Student: The target is an RNA-binding S4 domain-containing protein, possibly just one domain of it, and the binder is a 92-residue minibinder.

Target sequence: MPHREHDAPTQARVDSWTWSVRLFKTRSAAAEACRGGHVRVNGATAKPAQPVRPGDEVRIRVGGTERIVIVERIVTKRVGAPIAAQCLIDRSPPPPPKELLAAMPRRDRGSGRPTKRERRETDRLLGRRDS

Starting binder: SYAERAAEKAEKKVKKMKNPSTFDIVDAMVEYMPEGPFEGVIDMMQAEVMEDPSIRALRNVANILESAAKYESGEDAELLRLMAKVLRRLIQ

This is the structural model for those sequences.
Amino acid sequence: MPHREHDAPTQARVDSWTWSVRLFKTRSAAAEACRGGHVRVNGATAKPAQPVRPGDEVRIRVGGTERIVIVERIVTKRVGAPIAAQCLIDRSPPPPPKELLAAMPRRDRGSGRPTKRERRETDRLLGRRDS
Amino acid sequence: SYAERAAEKAEKKVKKMKNPSTFDIVDAMVEYMPEGPFEGVIDMMQAEVMEDPSIRALRNVANILESAAKYESGEDAELLRLMAKVLRRLIQ
């Protein structure tokens, strides 16, 4: 996929990047995970400001799950799921079967359900804002 | 109900913060929102405060929550309405 090299960032803080590619729900959660020692970059525990670059390995261990990704592209803003998937190569181990571990999801939506249909409706709802 | 507990926890967390940014406030609220059913709403909330640190962004977030609640039912709609009320109380 072509991308613009001019003005493209070559690195980003690991807390910012992991949030931008949707590995964390909030930027604060990403920073807290780094401070708690739950994020490693190339095998070493990463501080929130630790730079990451294409080719770096990022490991995240939170809530009994482990995510292992290789940085493919640096983005500085939070992107949608299809673009986020292009920014990384996912090497994570398979999760344990959720139906064996999970309490029933309270709203019948435990995880990983597509949200693009919800975004389409939400985008329509957001039709105007003052920016 | 889960909606009431989540909104109460969010409000308590924000009220303990010292001089929180609009981004910090939204992060605290998002912490108590289930990600799966609200991924799109959460994306919009975060986008509002990422680009605009002013109180206007929080009003826009409250508007987003109220509008989204019209397309949900039961506890999910109630969570969105309560979270909007938390924001409106905080920016008074």

What is the site like?

Tutor: It is a positively charged patch around a tryptophan. The target's W19, R27, S28 and A29 lie in helices, and R22, K25, T26, K77 and R78 in loops. The binder faces it with helix 2, helix 3 and the loop between them. All structures and outcomes here are computed predictions, not laboratory measurements. Each trial is compared with the parent, the best design so far.

Student: The first trial makes E39D and I42P in binder helix 3. E39 has a salt bridge to the target's R22, and I42 grazes the target's K25. What happens?

Tutor: It is a predicted loss, with no reliable placement on the target. Proline tends to break helices and aspartate has less reach than glutamate, so either could be responsible.

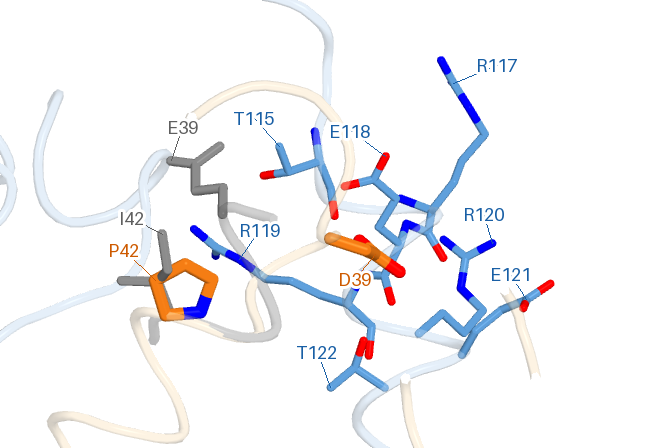
E39D and I42P near target residues T115 and R117 to T122, with old side chains gray, new ones orange and the target's residues blue. These views use one predicted model apiece and draw its polar contacts as dashes; the discussion ignores those that don't recur across predictions.

Student: What about I42F with Q46Y? Also in helix 3, Q46 lies against the target's W19 and hydrogen-bonds to R78 and the K25 backbone.

Tutor: The pair is predicted to stabilize the complex greatly and becomes the parent. The binder shifts, F42 rests on K25, and Y46 on W19 and R78. Binder D27 adds packing against target R27 and a hydrogen bond to its backbone. Aromatic rings probably suit the tryptophan and the long lysine and arginine side chains, though the credit cannot be divided.

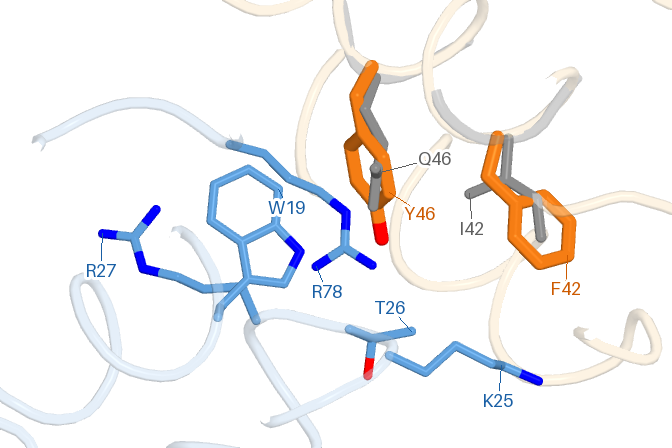
Q46Y and I42F with the target's W19, K25, T26, R27 and R78.

Student: Next come L87V and R89K in helix 5, where neither residue keeps contact with the target.

Tutor: They give a large predicted loss. The new residues make no lasting contact either, but the binder shifts and its E31 loses a backbone hydrogen bond to target K25. The contacts do not explain why these substitutions have that effect.

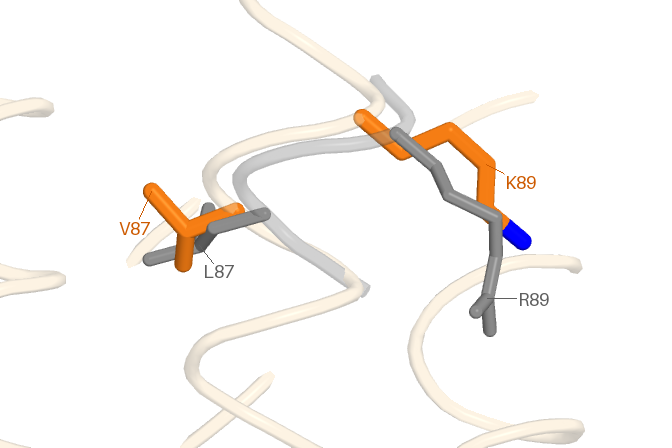
L87V and R89K, with no target residue near enough to draw.

Student: And E39R with M50Y, in helix 3? E39 pairs with the target's R22, while M50 touches W19 and K77.

Tutor: This is predicted to be very harmful, and the binding position becomes uncertain. Arginine would put a positive charge beside R22, and tyrosine may be too bulky at 50.

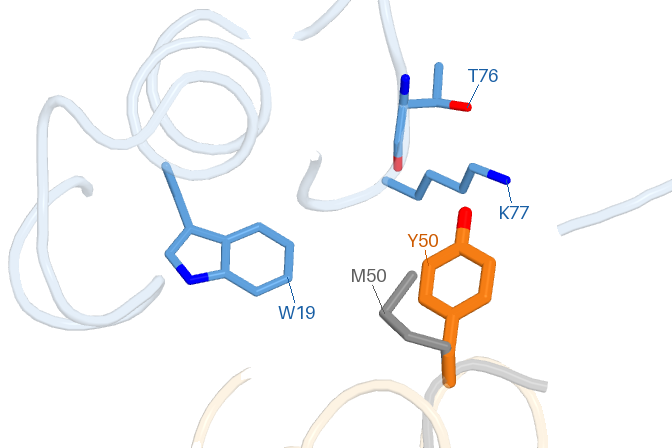
M50Y with the target's W19, T76 and K77.

Student: How do E35Q and Y46F fare? The binder's loop residue E35 leans on target K25, and Y46 on W19 and R78.

Tutor: They are predicted to destabilize the complex. Q35 still touches K25, but F46 keeps only W19, and a shift brings binder E31 near the target's like-charged E32. Losing the tyrosine hydroxyl, the charge at 35, or both may matter.

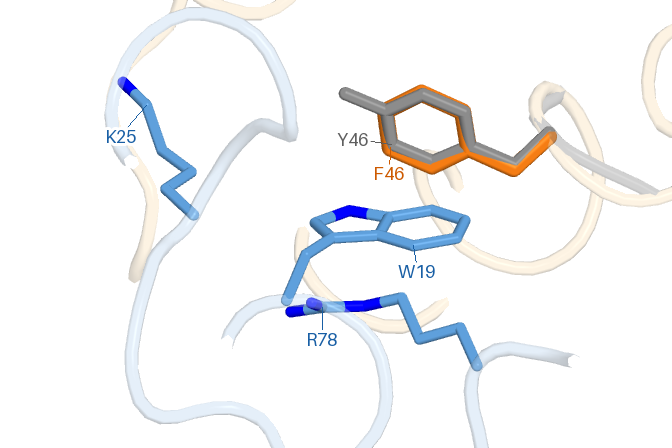
Y46F with the target's W19, K25 and R78.

Student: Suppose that loop takes M33R and E35D. Both old residues meet target K25, M33 through a backbone hydrogen bond.

Tutor: The predicted loss is large, with no dependable docking. An extra positive charge may suit this basic patch poorly, though the shorter acid could also contribute.

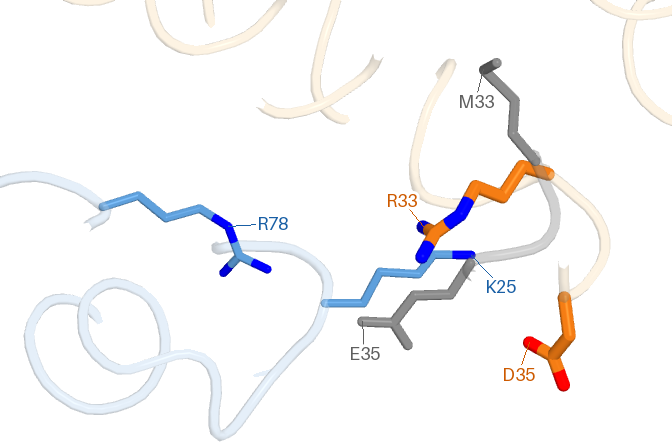
M33R and E35D with the target's K25 and R78.

Student: Now K13G with M33L. K13, in helix 1, only brushes the target's E32, and M33 has its backbone bond to K25.

Tutor: Together they are predicted to be very harmful. G13 has no stable target contact, and L33 keeps the backbone bond, but the binder sits differently. Glycine may weaken helix 1, or leucine may alter how the loop packs.

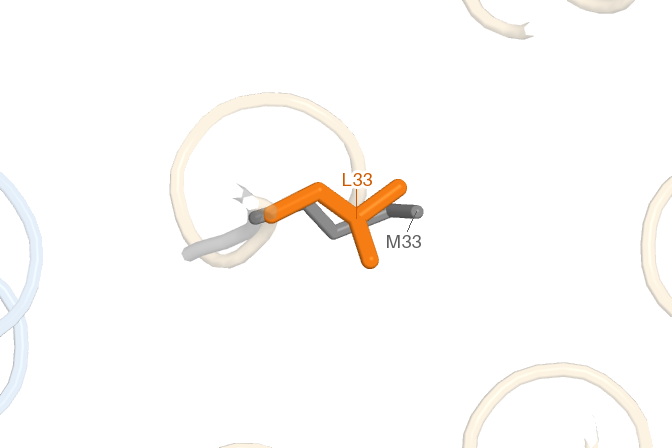
M33L, with no target residue within the view.

Student: What if M33L comes with D43G? D43, in helix 3, forms salt bridges with the target's R22 and R78.

Tutor: That is predicted to destabilize the complex severely, leaving no trustworthy arrangement. Glycine removes the acid that links those arginines, a plausible cost, although M33L appears in the previous loss too.

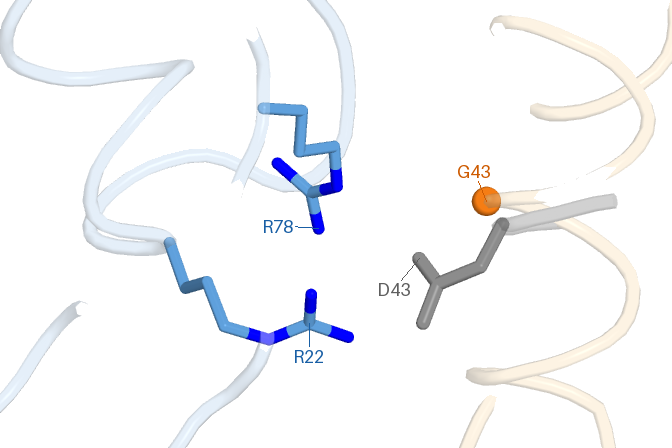
D43G with the target's R22 and R78.

Student: Take F23Q and Y46Q. F23, in helix 2, lies against the target's W19 and R27, and Y46 against W19 and R78.

Tutor: A large predicted loss follows, and the model cannot place the binder reliably. Both rings that meet W19 are gone, which probably strips away much of the packing.

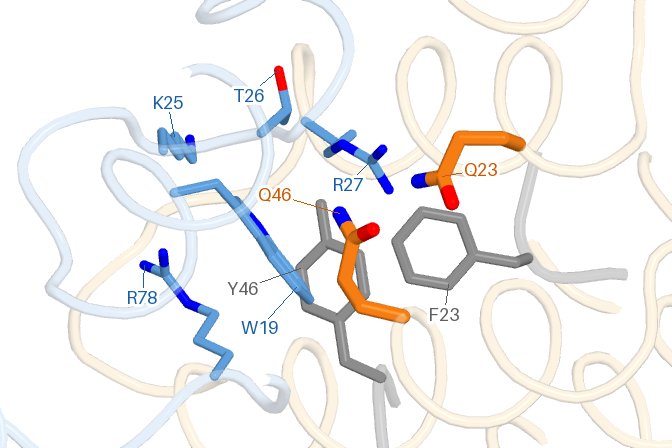
Y46Q and F23Q with the target's W19, K25, T26, R27 and R78.

Student: What of E39D with Y46F, changing the partner of target R22 and the ring on W19 and R78?

Tutor: These are predicted to be very harmful, with no clear binding position. Each substitution also appears in an earlier loss, hinting that glutamate's reach and tyrosine's hydroxyl matter, but neither is tested alone.

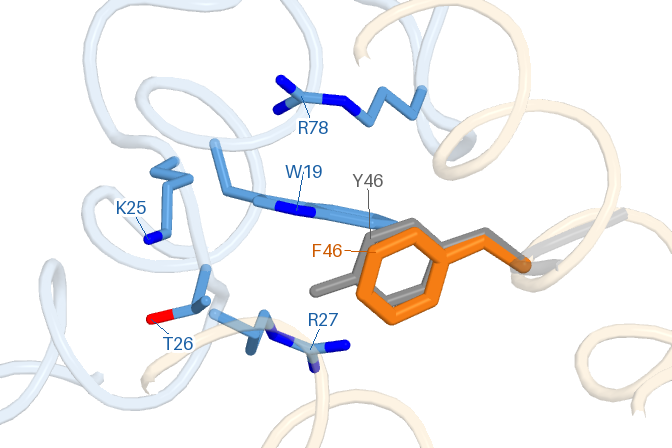
Y46F with the target's W19, K25, T26, R27 and R78.

Student: In helix 2, consider F23Y and D27S. F23 contacts the target's W19 and R27. D27 touches T26 and R27, and hydrogen-bonds to S28 and the backbones of R27 and S28.

Tutor: The result is a large predicted loss, without a credible docked structure. Serine probably cannot replace a carboxylate that accepts hydrogen bonds from the target's backbone, and the added hydroxyl at 23 may fit poorly.

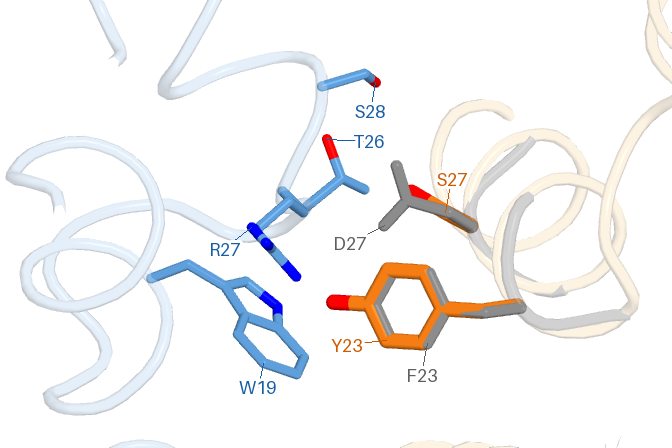
D27S and F23Y with the target's W19, T26, R27 and S28.

Student: How about F23M and E35D, replacing the ring on target W19 and R27 and the glutamate on K25?

Tutor: They are predicted to destabilize the complex greatly. M23 hardly reaches W19, and the binder shifts, its D27 settling against S28 and its E31 losing the backbone bond to K25. D35 forms a salt bridge with K25, but that apparently cannot offset the lost packing and hydrogen bond.

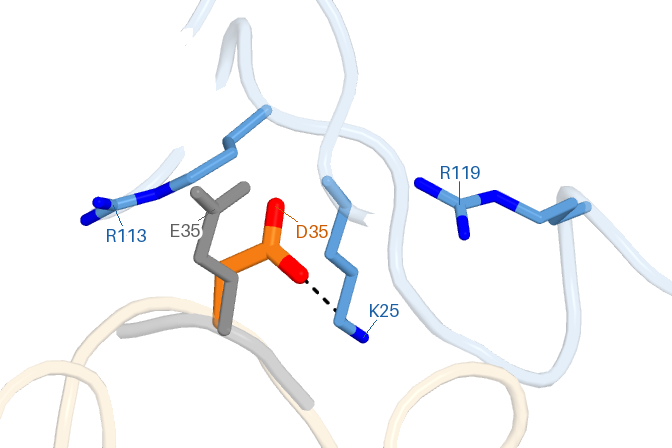
E35D with the target's K25, R113 and R119.

Student: And E35A with Y46T? The old side chains rest on target K25 and on W19 and R78, respectively.

Tutor: The pair is predicted to be very harmful, and where the binder sits is unclear. Both replacements are much smaller and probably leave those target residues poorly covered.

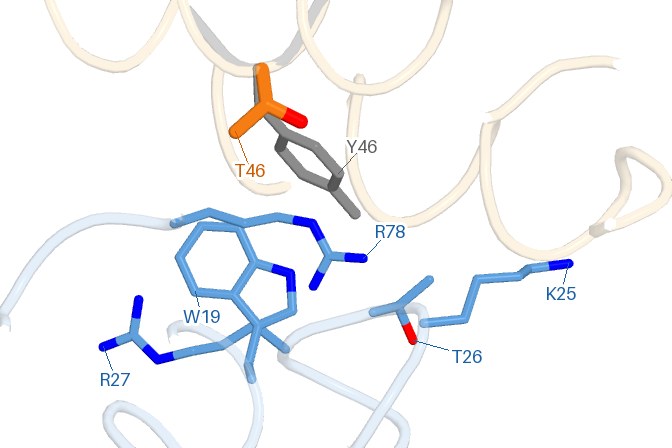
Y46T with the target's W19, K25, T26, R27 and R78.

Student: Then there are D27L and E35F. D27 hydrogen-bonds to the target's R27 and S28, and E35 touches K25.

Tutor: They bring a large predicted loss. The binder docks another way, with L27 on P9 and V75, and F35 on W19, K77 and R78. Leucine cannot make aspartate's side-chain hydrogen bonds, and the new hydrophobic groups may encourage a competing arrangement.

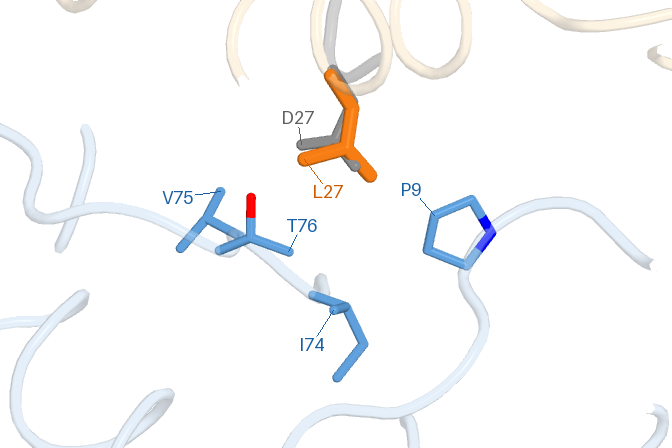
D27L with the target's P9, I74, V75 and T76.

Student: What do M50Q and V86I do? M50 touches the target's W19 and K77, while V86, in helix 5, has no regular target contact.

Tutor: They are predicted to be helpful and are carried forward. Q50 hydrogen-bonds to the R78 backbone, and the binder's loop residue E51 now lies against K77, although D27 loses a hydrogen bond to S28. Glutamine may suit this polar edge, but I86, still without a lasting contact, could help through the binder's fold.

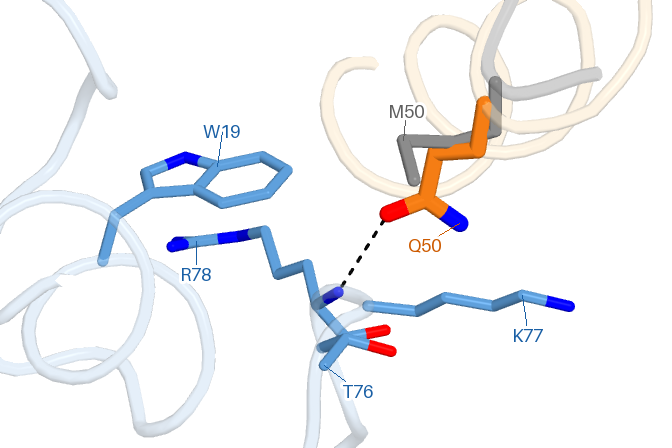
M50Q with the target's W19, T76, K77 and R78.

Student: Next are D43F and E51K. D43 has salt bridges to the target's R22 and R78, and E51 has one to K77.

Tutor: This is predicted to destabilize the complex severely, and no reliable docking emerges. Acids facing positive residues give way to a ring and a positive charge, probably trading attraction for crowding and repulsion.

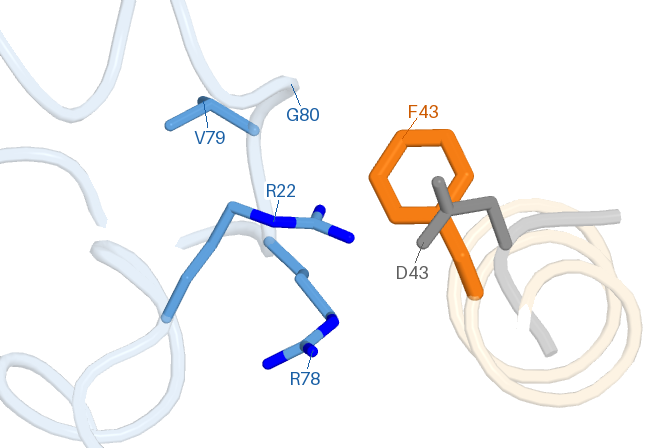
D43F with the target's R22, R78, V79 and G80.

Student: What about Y32R in helix 2 and S67D in helix 4? Neither old residue consistently touches the target.

Tutor: They yield a predicted gain and are kept. The new residues also lack steady contact, but binder D27 regains its bond to S28, and E31 touches and hydrogen-bonds to T26. The effect seems indirect, and the contacts do not reveal its cause.

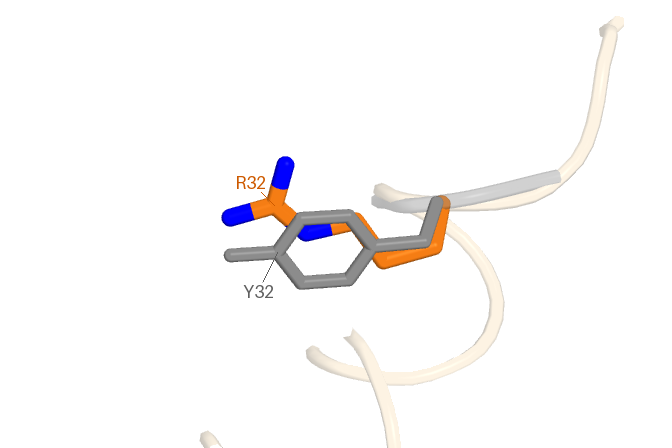
Y32R, with no target residue close enough to show.

Student: Which design is best overall?

Tutor: That one, carrying I42F, Q46Y, M50Q, V86I, Y32R and S67D. It is a large predicted gain over the start, and its interface is modelled with confidence. Q50 now rests on the target's W19 and K77.

Final binder: SYAERAAEKAEKKVKKMKNPSTFDIVDAMVERMPEGPFEGVFDMMYAEVQEDPSIRALRNVANILEDAAKYESGEDAELLRLMAKILRRLIQ

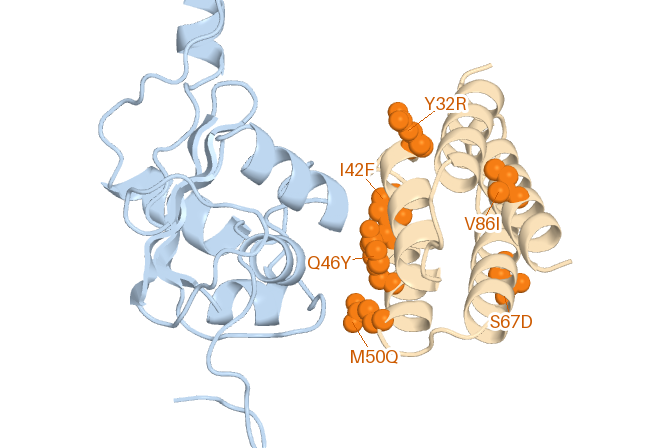
The whole final complex, with the target pale blue, the binder pale orange and side chains that differ from the start as orange spheres.

Student: So what does this target want from a binder?

Tutor: Substitutions come in pairs, so single positions remain inferences. The predictions favor aromatic packing surrounded by acids: binder F23 on W19 and R27, Y46 on W19 and R78, and F42 on K25. They favor glutamate at 39 for R22, aspartate at 43 for R22 and R78, and glutamate at 51 for K77, with glutamine beside it at 50. Binder D27 supplies hydrogen bonds to R27 and S28, while V30, E31, M33 and E35 hold the target's K25 and T26 loop, partly through backbone bonds.

The predictions disfavor removing, shortening or reversing those acids, replacing F23 or Y46 even with similar rings, and putting proline or glycine into the helices. Even conservative substitutions away from the interface can bring a predicted loss.